Q: The target is a type II bacterial toxin-antitoxin system ParE-like toxin domain-containing protein from Actinomycetota.

Target sequence: MEYQLKFHPAAAKDLFKLAKNSKALGQIIIDNHLPKIVGDPLNAGRRKKGDLSHIFGYNFNYQRVSYRILYQVENDTVRIIALGVHDVAYKKAKKRREQ

Starting minibinder: DLDEIAQLLARLIIVYIKYLRNPDKRKSLKKEMKKLIKEAKKKLKEYAEENGEDDPEIKDVQEVIKEWVEILKEDDEQ

Structure prediction before any mutation:
């Protein structure tokens, strides 16, 4: 199944800030991690439980920091709703899922 | 509206990364970045006129656009 990639407005800001602080991090997110998610969104990340049951979490490490990309999958669209370090991304996704 | 702005900003990041990696295409990619910034500013202004300045995401988007303008200005000075 071919998926389209979209961003919540605040997630676009999240990505910008990460890429501004580290161009190499921005590059691996765009070239490596986002393509993995879009290529197989139901398996690349893990489905969350409870209040975020429609949210998937994709984890990766970069220079000893754990990052998360949180996204929704609807029909043929992957919608990125938060990116950031570990628990910060989760809290952002909880607020943004209804936006 | 805000979804259209988000896609423009996401595209801007992608083009910026290509710009940094491709010196041979620097002029054309910089032109694309300037176009995306202009479109994002236009869409944000339209959104604010329709929805009011109270929307908290307007401030966030304005800050991102301002930072992009500063990035391109610094590059022009080099």
């Amino acid at each position: 199944m071919e998926y389209q990639l979209k961003f919540h407005p605040a997630a676009a800001k999240d990505l910008f800030k990460l890429a501004k602080n580290s161009k190499a991090l921005g590059q691996i997110i765009i070239d490596n991690h986002l393509p993995k998610i879009v290529g197989d969104p139901l398996n690349a990340g893990r489905r969350k439980k409870g209040d975020l049951s429609h949210i998937f979490g994709y984890n990766f490490n970069y220079q000893r920091v754990s990052y998360r990309i949180l996204y929704q999958v609807e029909n043929d669209t992957v919608r990125i709703i938060a990116l950031g370090v570990h628990d910060v991304a989760y809290k952002k996704a909880k607020k943004r899922r209804e936006q | 509206d805000l979804d259209e702005i988000a896609q423009l900003l996401a595209r801007l990041i992608i083009v910026y990364i290509k710009y940094l990696r491709n010196p041979d295409k620097r002029k054309s990619l910089k032109k694309e970045m300037k176009k995306l910034i202009k479109e994002a500013k236009k869409k944000l202004k339209e959104y604010a006129e329709e929805n009011g300045e109270d929307d908290p995401e307007i401030k966030d988007v304005q800050e991102v656009i301002k930072e992009w303008v500063e990035i391109l200005k610094e590059d022009d000075e080099q």

A: All structures and outcomes here are computer predictions, and no binding has been measured.

Q: What does the opening round, Q7->N/L20->F, do?

A: Binder Q7 rests against target K6 and hydrogen-bonds to the backbone of target F7, while binder L20 lies against target K23. The variant ties with the starting design in silico, so the start remains the incumbent. Both new side chains keep those contacts, suggesting tolerance for a shorter amide and an aromatic ring. Binder D3 also pairs with target R79, and binder Y16 settles against target K23.

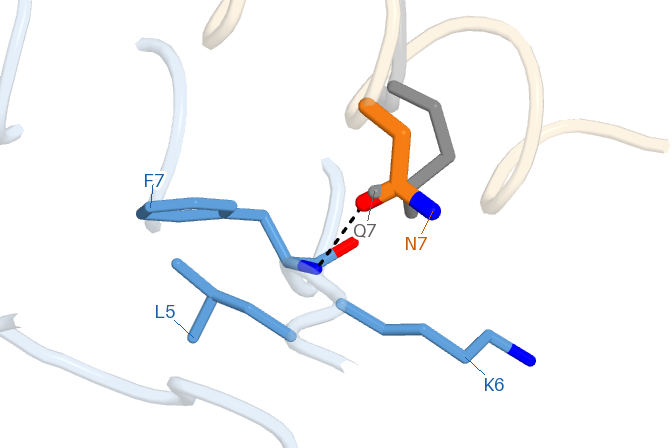
Q7->N is shown near target L5, K6 and F7, with the old side chain gray, the new one orange and target residues blue. The close-ups each come from a single predicted structure, whose polar contacts are dashed; the discussion ignores those that don't recur across predictions.

Q: What about L20->H alone?

A: Again the leucine touching target K23 is replaced. Performance in silico is about level, and the incumbent stays. The histidine finds no lasting contact, and the pose shifts, loosening the binder's hold on target K6, F7 and F16. The contacts do not explain why this costs so little.

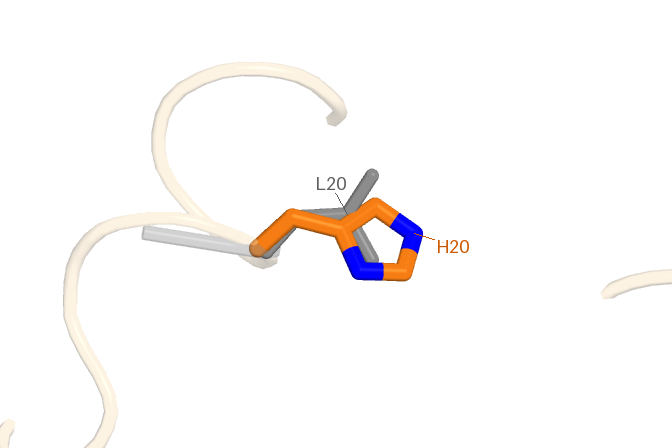
L20->H is shown with the old binder laid onto the new pose and no target residue close enough to draw.

Q: And Y16->F?

A: Binder Y16 only grazes target K23. The substitution underperforms in silico and is dropped. The variant cannot be placed on the target with confidence, so the hydroxyl may matter, but its role is unclear.

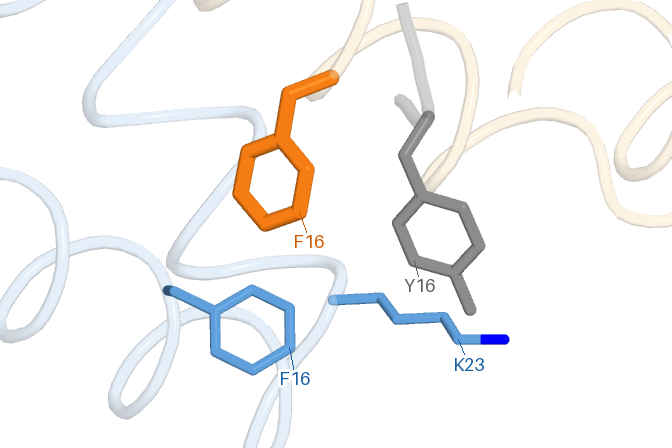
Y16->F in the binder is shown with target F16 and K23.

Q: How does E57->T fare?

A: Binder E57, in helix 3, brushes target H8, P9 and Q99. The change makes no real difference in silico and is not kept. Threonine nestles against target P9, apparently too peripheral a contact to matter.

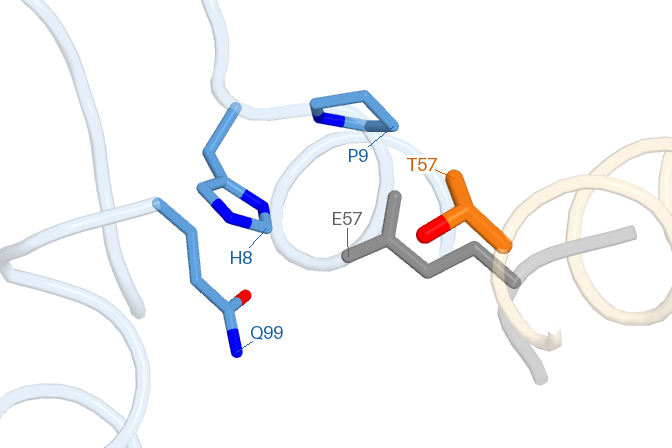
E57->T is shown with target H8, P9 and Q99.

Q: What happens with L20->E/E63->D?

A: Binder L20 sits against target K23, and binder E63 forms a salt bridge with target K13. The pair matches the incumbent in silico and is set aside. The new glutamate makes a salt bridge with target K23, which binder Y16 now also contacts, while the shorter aspartate loses steady touch with the target. Gain and loss may cancel, or both may be minor.

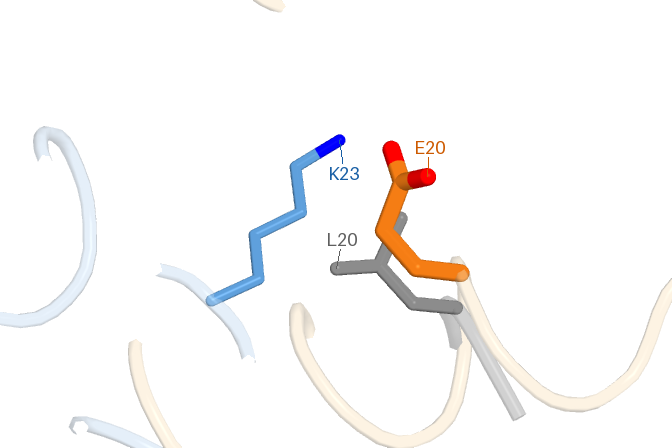
L20->E is shown with target K23.

Q: Next is L2->I.

A: Binder L2, at the start of helix 1, leans on target P9. In silico the variant holds even, leaving the incumbent in place. Isoleucine covers the same proline, as one might expect from an equally sized hydrophobic side chain.

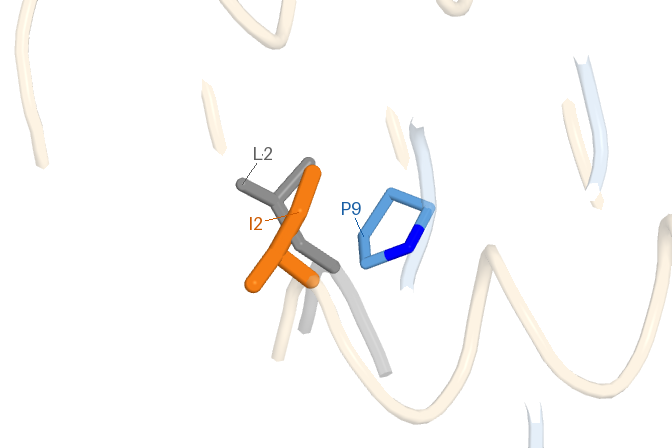
L2->I is shown with target P9.

Q: What does A10->V do?

A: Binder A10, further along helix 1, presents its methyl group to target F7. This substitution outperforms the incumbent in silico by a wide margin and takes its place. Valine keeps that contact and reaches target A12, probably filling hydrophobic space that alanine leaves empty. Binder D3 pairs with target R79 and binder Y16 meets target K23, but both also do so in the opening round without benefit, making the valine's own packing the likelier cause.

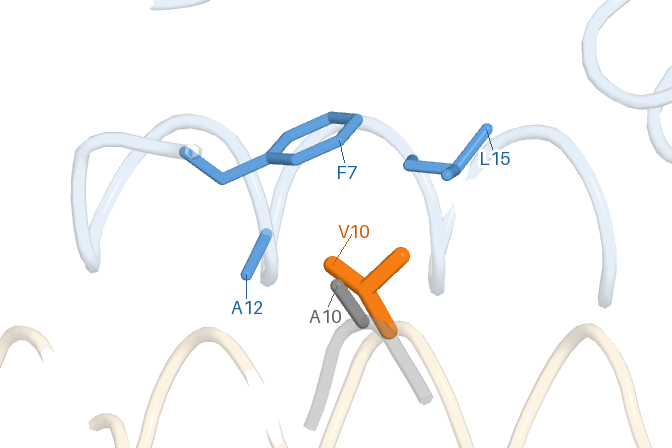
A10->V is shown with target F7, A12 and L15.

Q: On that background, what about L2->Y?

A: Binder L2 now only skims target P9. The variant underperforms badly in silico, and leucine stays. Tyrosine does lie against the proline, so the contacts leave the loss unexplained. With isoleucine tolerated earlier, the ring may be too bulky here.

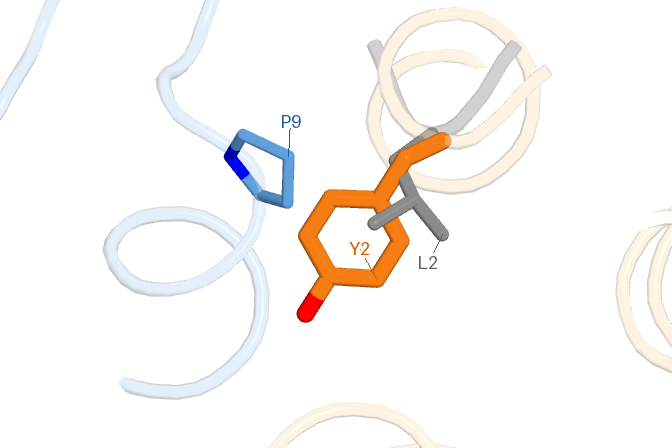
L2->Y is shown with target P9.

Q: And E67->Y?

A: Binder E67, in helix 3, lies against target F16 and forms a salt bridge with target K20. In silico the substitution underperforms severely and is discarded. The binder adopts a different pose, with the tyrosine against target Q27. Losing the charge pair, adding bulk, or both may undermine the original arrangement.

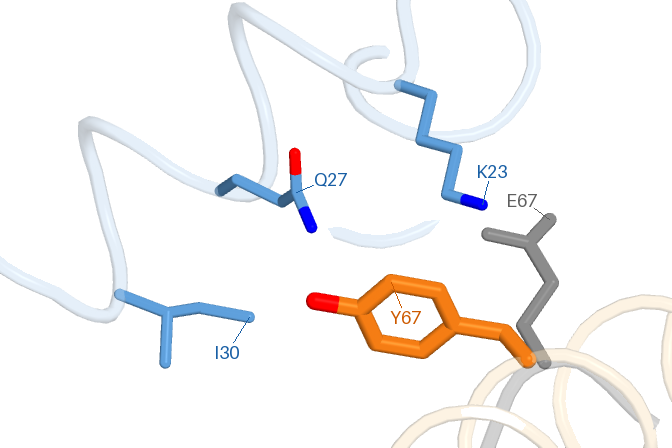
E67->Y is shown with target K23, Q27 and I30, with the old binder laid onto the new pose.

Q: How does V10->T compare?

A: Binder V10 contacts target F7 and A12. Threonine greatly underperforms in silico, so valine is retained. The new residue touches target F7 but no longer A12, while binder Y16 leaves target K23 and binder V64 leaves target F16. Threonine has nearly valine's shape, with a hydroxyl replacing a methyl, which suggests the site needs nonpolar character as well as volume.

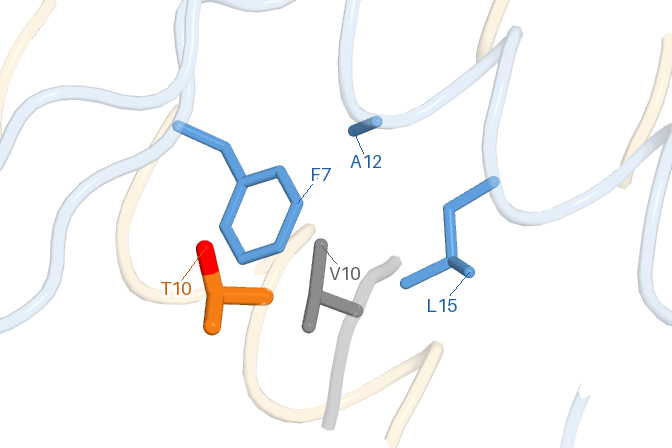
V10->T is shown with target F7, A12 and L15.

Q: What comes of A6->G?

A: Binder A6 sits against target P9. The variant underperforms the incumbent in silico and is not carried forward. Glycine makes only glancing contact with target F7, H8, P9 and A12. Binder I5, Q7 and L9 find new contacts, but binder I13 loses target I30 and binder Y16 loses target K23. The methyl probably helps seat the helix, and glycine also tends to destabilize helices.

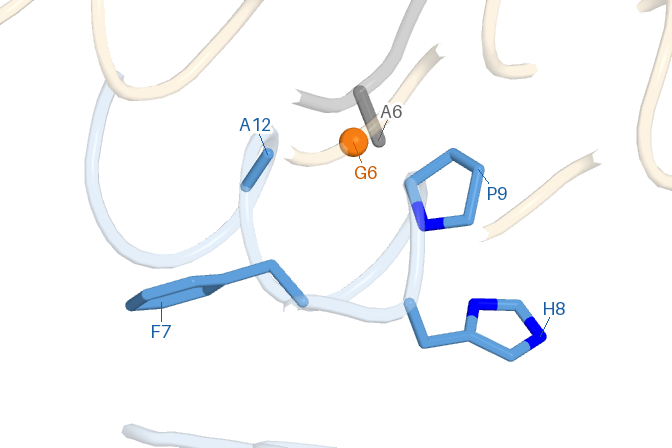
A6->G is shown with target F7, H8, P9 and A12.

Q: What about D3->E?

A: Binder D3 forms a salt bridge with target R79. Glutamate outperforms it in silico, and this variant becomes the incumbent. The bridge persists, and the longer side chain also lies along the arginine, while binder R21 gains a hydrogen bond to target Q27. Extra reach and glutamate's greater preference for helices could both contribute.

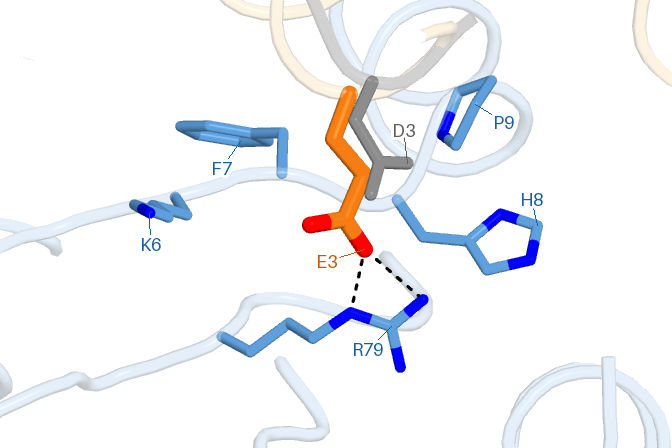
D3->E is shown with target K6, F7, H8, P9 and R79.

Q: What does Q7->N do by itself?

A: Binder Q7 still rests on target K6 and hydrogen-bonds to the backbone of target F7. The result in silico is a draw, and glutamine stays. Asparagine gives up the lysine contact but bonds to the backbone of target L5 and F7, and binder D60 meets target A10. Either amide seems able to engage this strand.

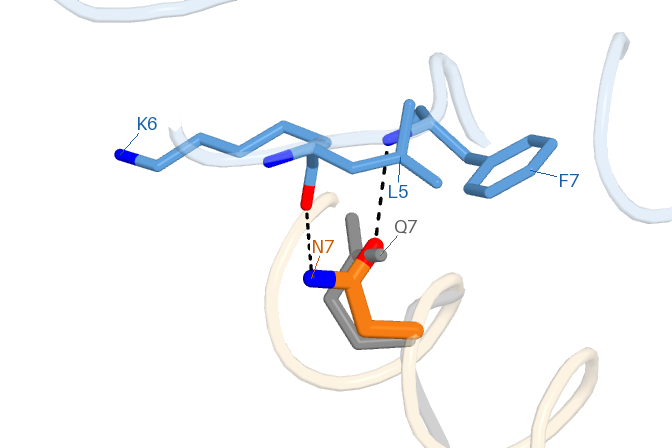
Q7->N is shown with target L5, K6 and F7.

Q: And I13->Y/I14->L?

A: Binder I13 fits against target L15, F16 and I30, and binder I14 also touches target I30. Together the substitutions underperform by a large margin in silico, and both isoleucines remain. Leucine keeps its contact, but tyrosine trades target L15 and F16 for A19 while still touching I30. Binder A6, V10 and Y16 lose contacts, though binder R21 and D60 gain some. The ring may be too large for this hydrophobic patch, but neither substitution is tested alone.

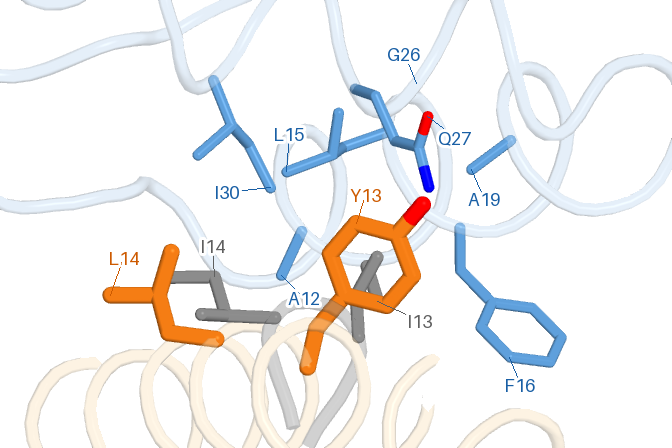
I13->Y/I14->L is shown with target A12, L15, F16, A19, G26, Q27 and I30.

Q: How about R21->K?

A: Binder R21 lies against target Q27 and hydrogen-bonds to it. Performance in silico is essentially unchanged, so arginine is kept. Lysine makes the same interactions, suggesting that either long, basic side chain serves.

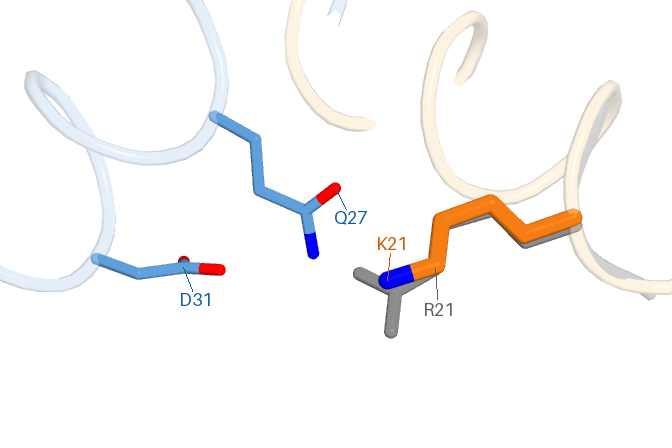
R21->K is shown with target Q27 and D31.

Q: What happens with I17->L/L20->H?

A: Binder I17 contacts target Q27, and binder L20 contacts target K23. The pair outperforms the incumbent in silico, and both substitutions are adopted. Leucine spans target K23 and Q27, histidine rests on target K23, and binder R21 keeps its hydrogen bond to target Q27 with less packing. Leucine may fit this helix face better. Histidine alone was neutral, but on an earlier background, so the credit belongs to the pair.

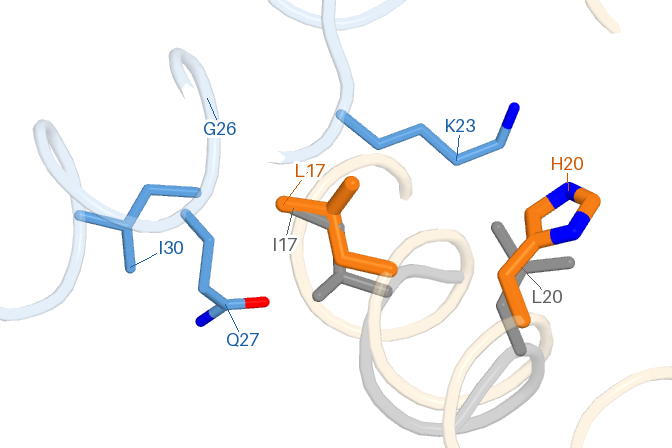
I17->L/L20->H is shown with target K23, G26, Q27 and I30.

Q: Which design is best overall?

A: The one carrying D3->E/A10->V/I17->L/L20->H. It far outperforms the start in silico, and its interface is predicted with confidence.

Final minibinder: DLEEIAQLLVRLIIVYLKYHRNPDKRKSLKKEMKKLIKEAKKKLKEYAEENGEDDPEIKDVQEVIKEWVEILKEDDEQ

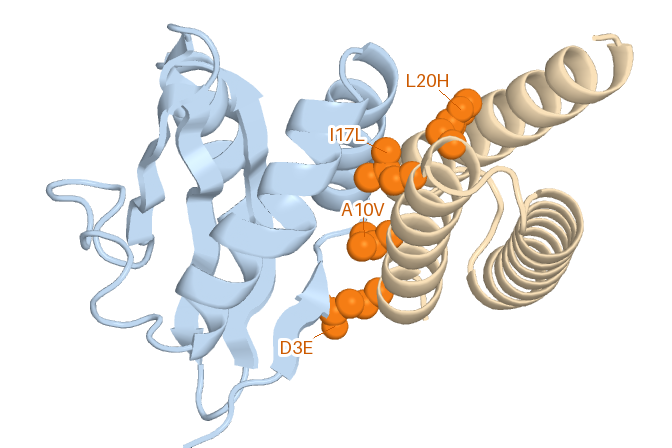
The whole final complex is shown with the target pale blue, the binder pale orange and side chains that differ from the start as orange spheres.

Q: What does this target want from a binder?

A: The predictions favor compact nonpolar side chains along binder helix 1: alanine at 6 against target F7 and P9, valine at 10 against target F7 and A12, and isoleucines at 13 and 14 over target L15, F16 and I30. From helix 3, binder V64, W68 and I71 also cover target F16, though they go untested.

Around that core, the predictions favor acidic residues facing the target's basic ones: binder E3 at target R79, binder D60 and E63 at target K13, and binder E67 at target K20. Binder Y16, and L17 together with H20, suit the stretch around target K23 and Q27. There is latitude for either amide at binder position 7, either leucine or isoleucine at 2, arginine or lysine at 21, threonine at 57, and varied chemistry at 20.

The predictions argue against tyrosine at binder positions 2 and 67, glycine at 6, polar threonine at 10, phenylalanine at 16, and the combination of tyrosine at 13 with leucine at 14.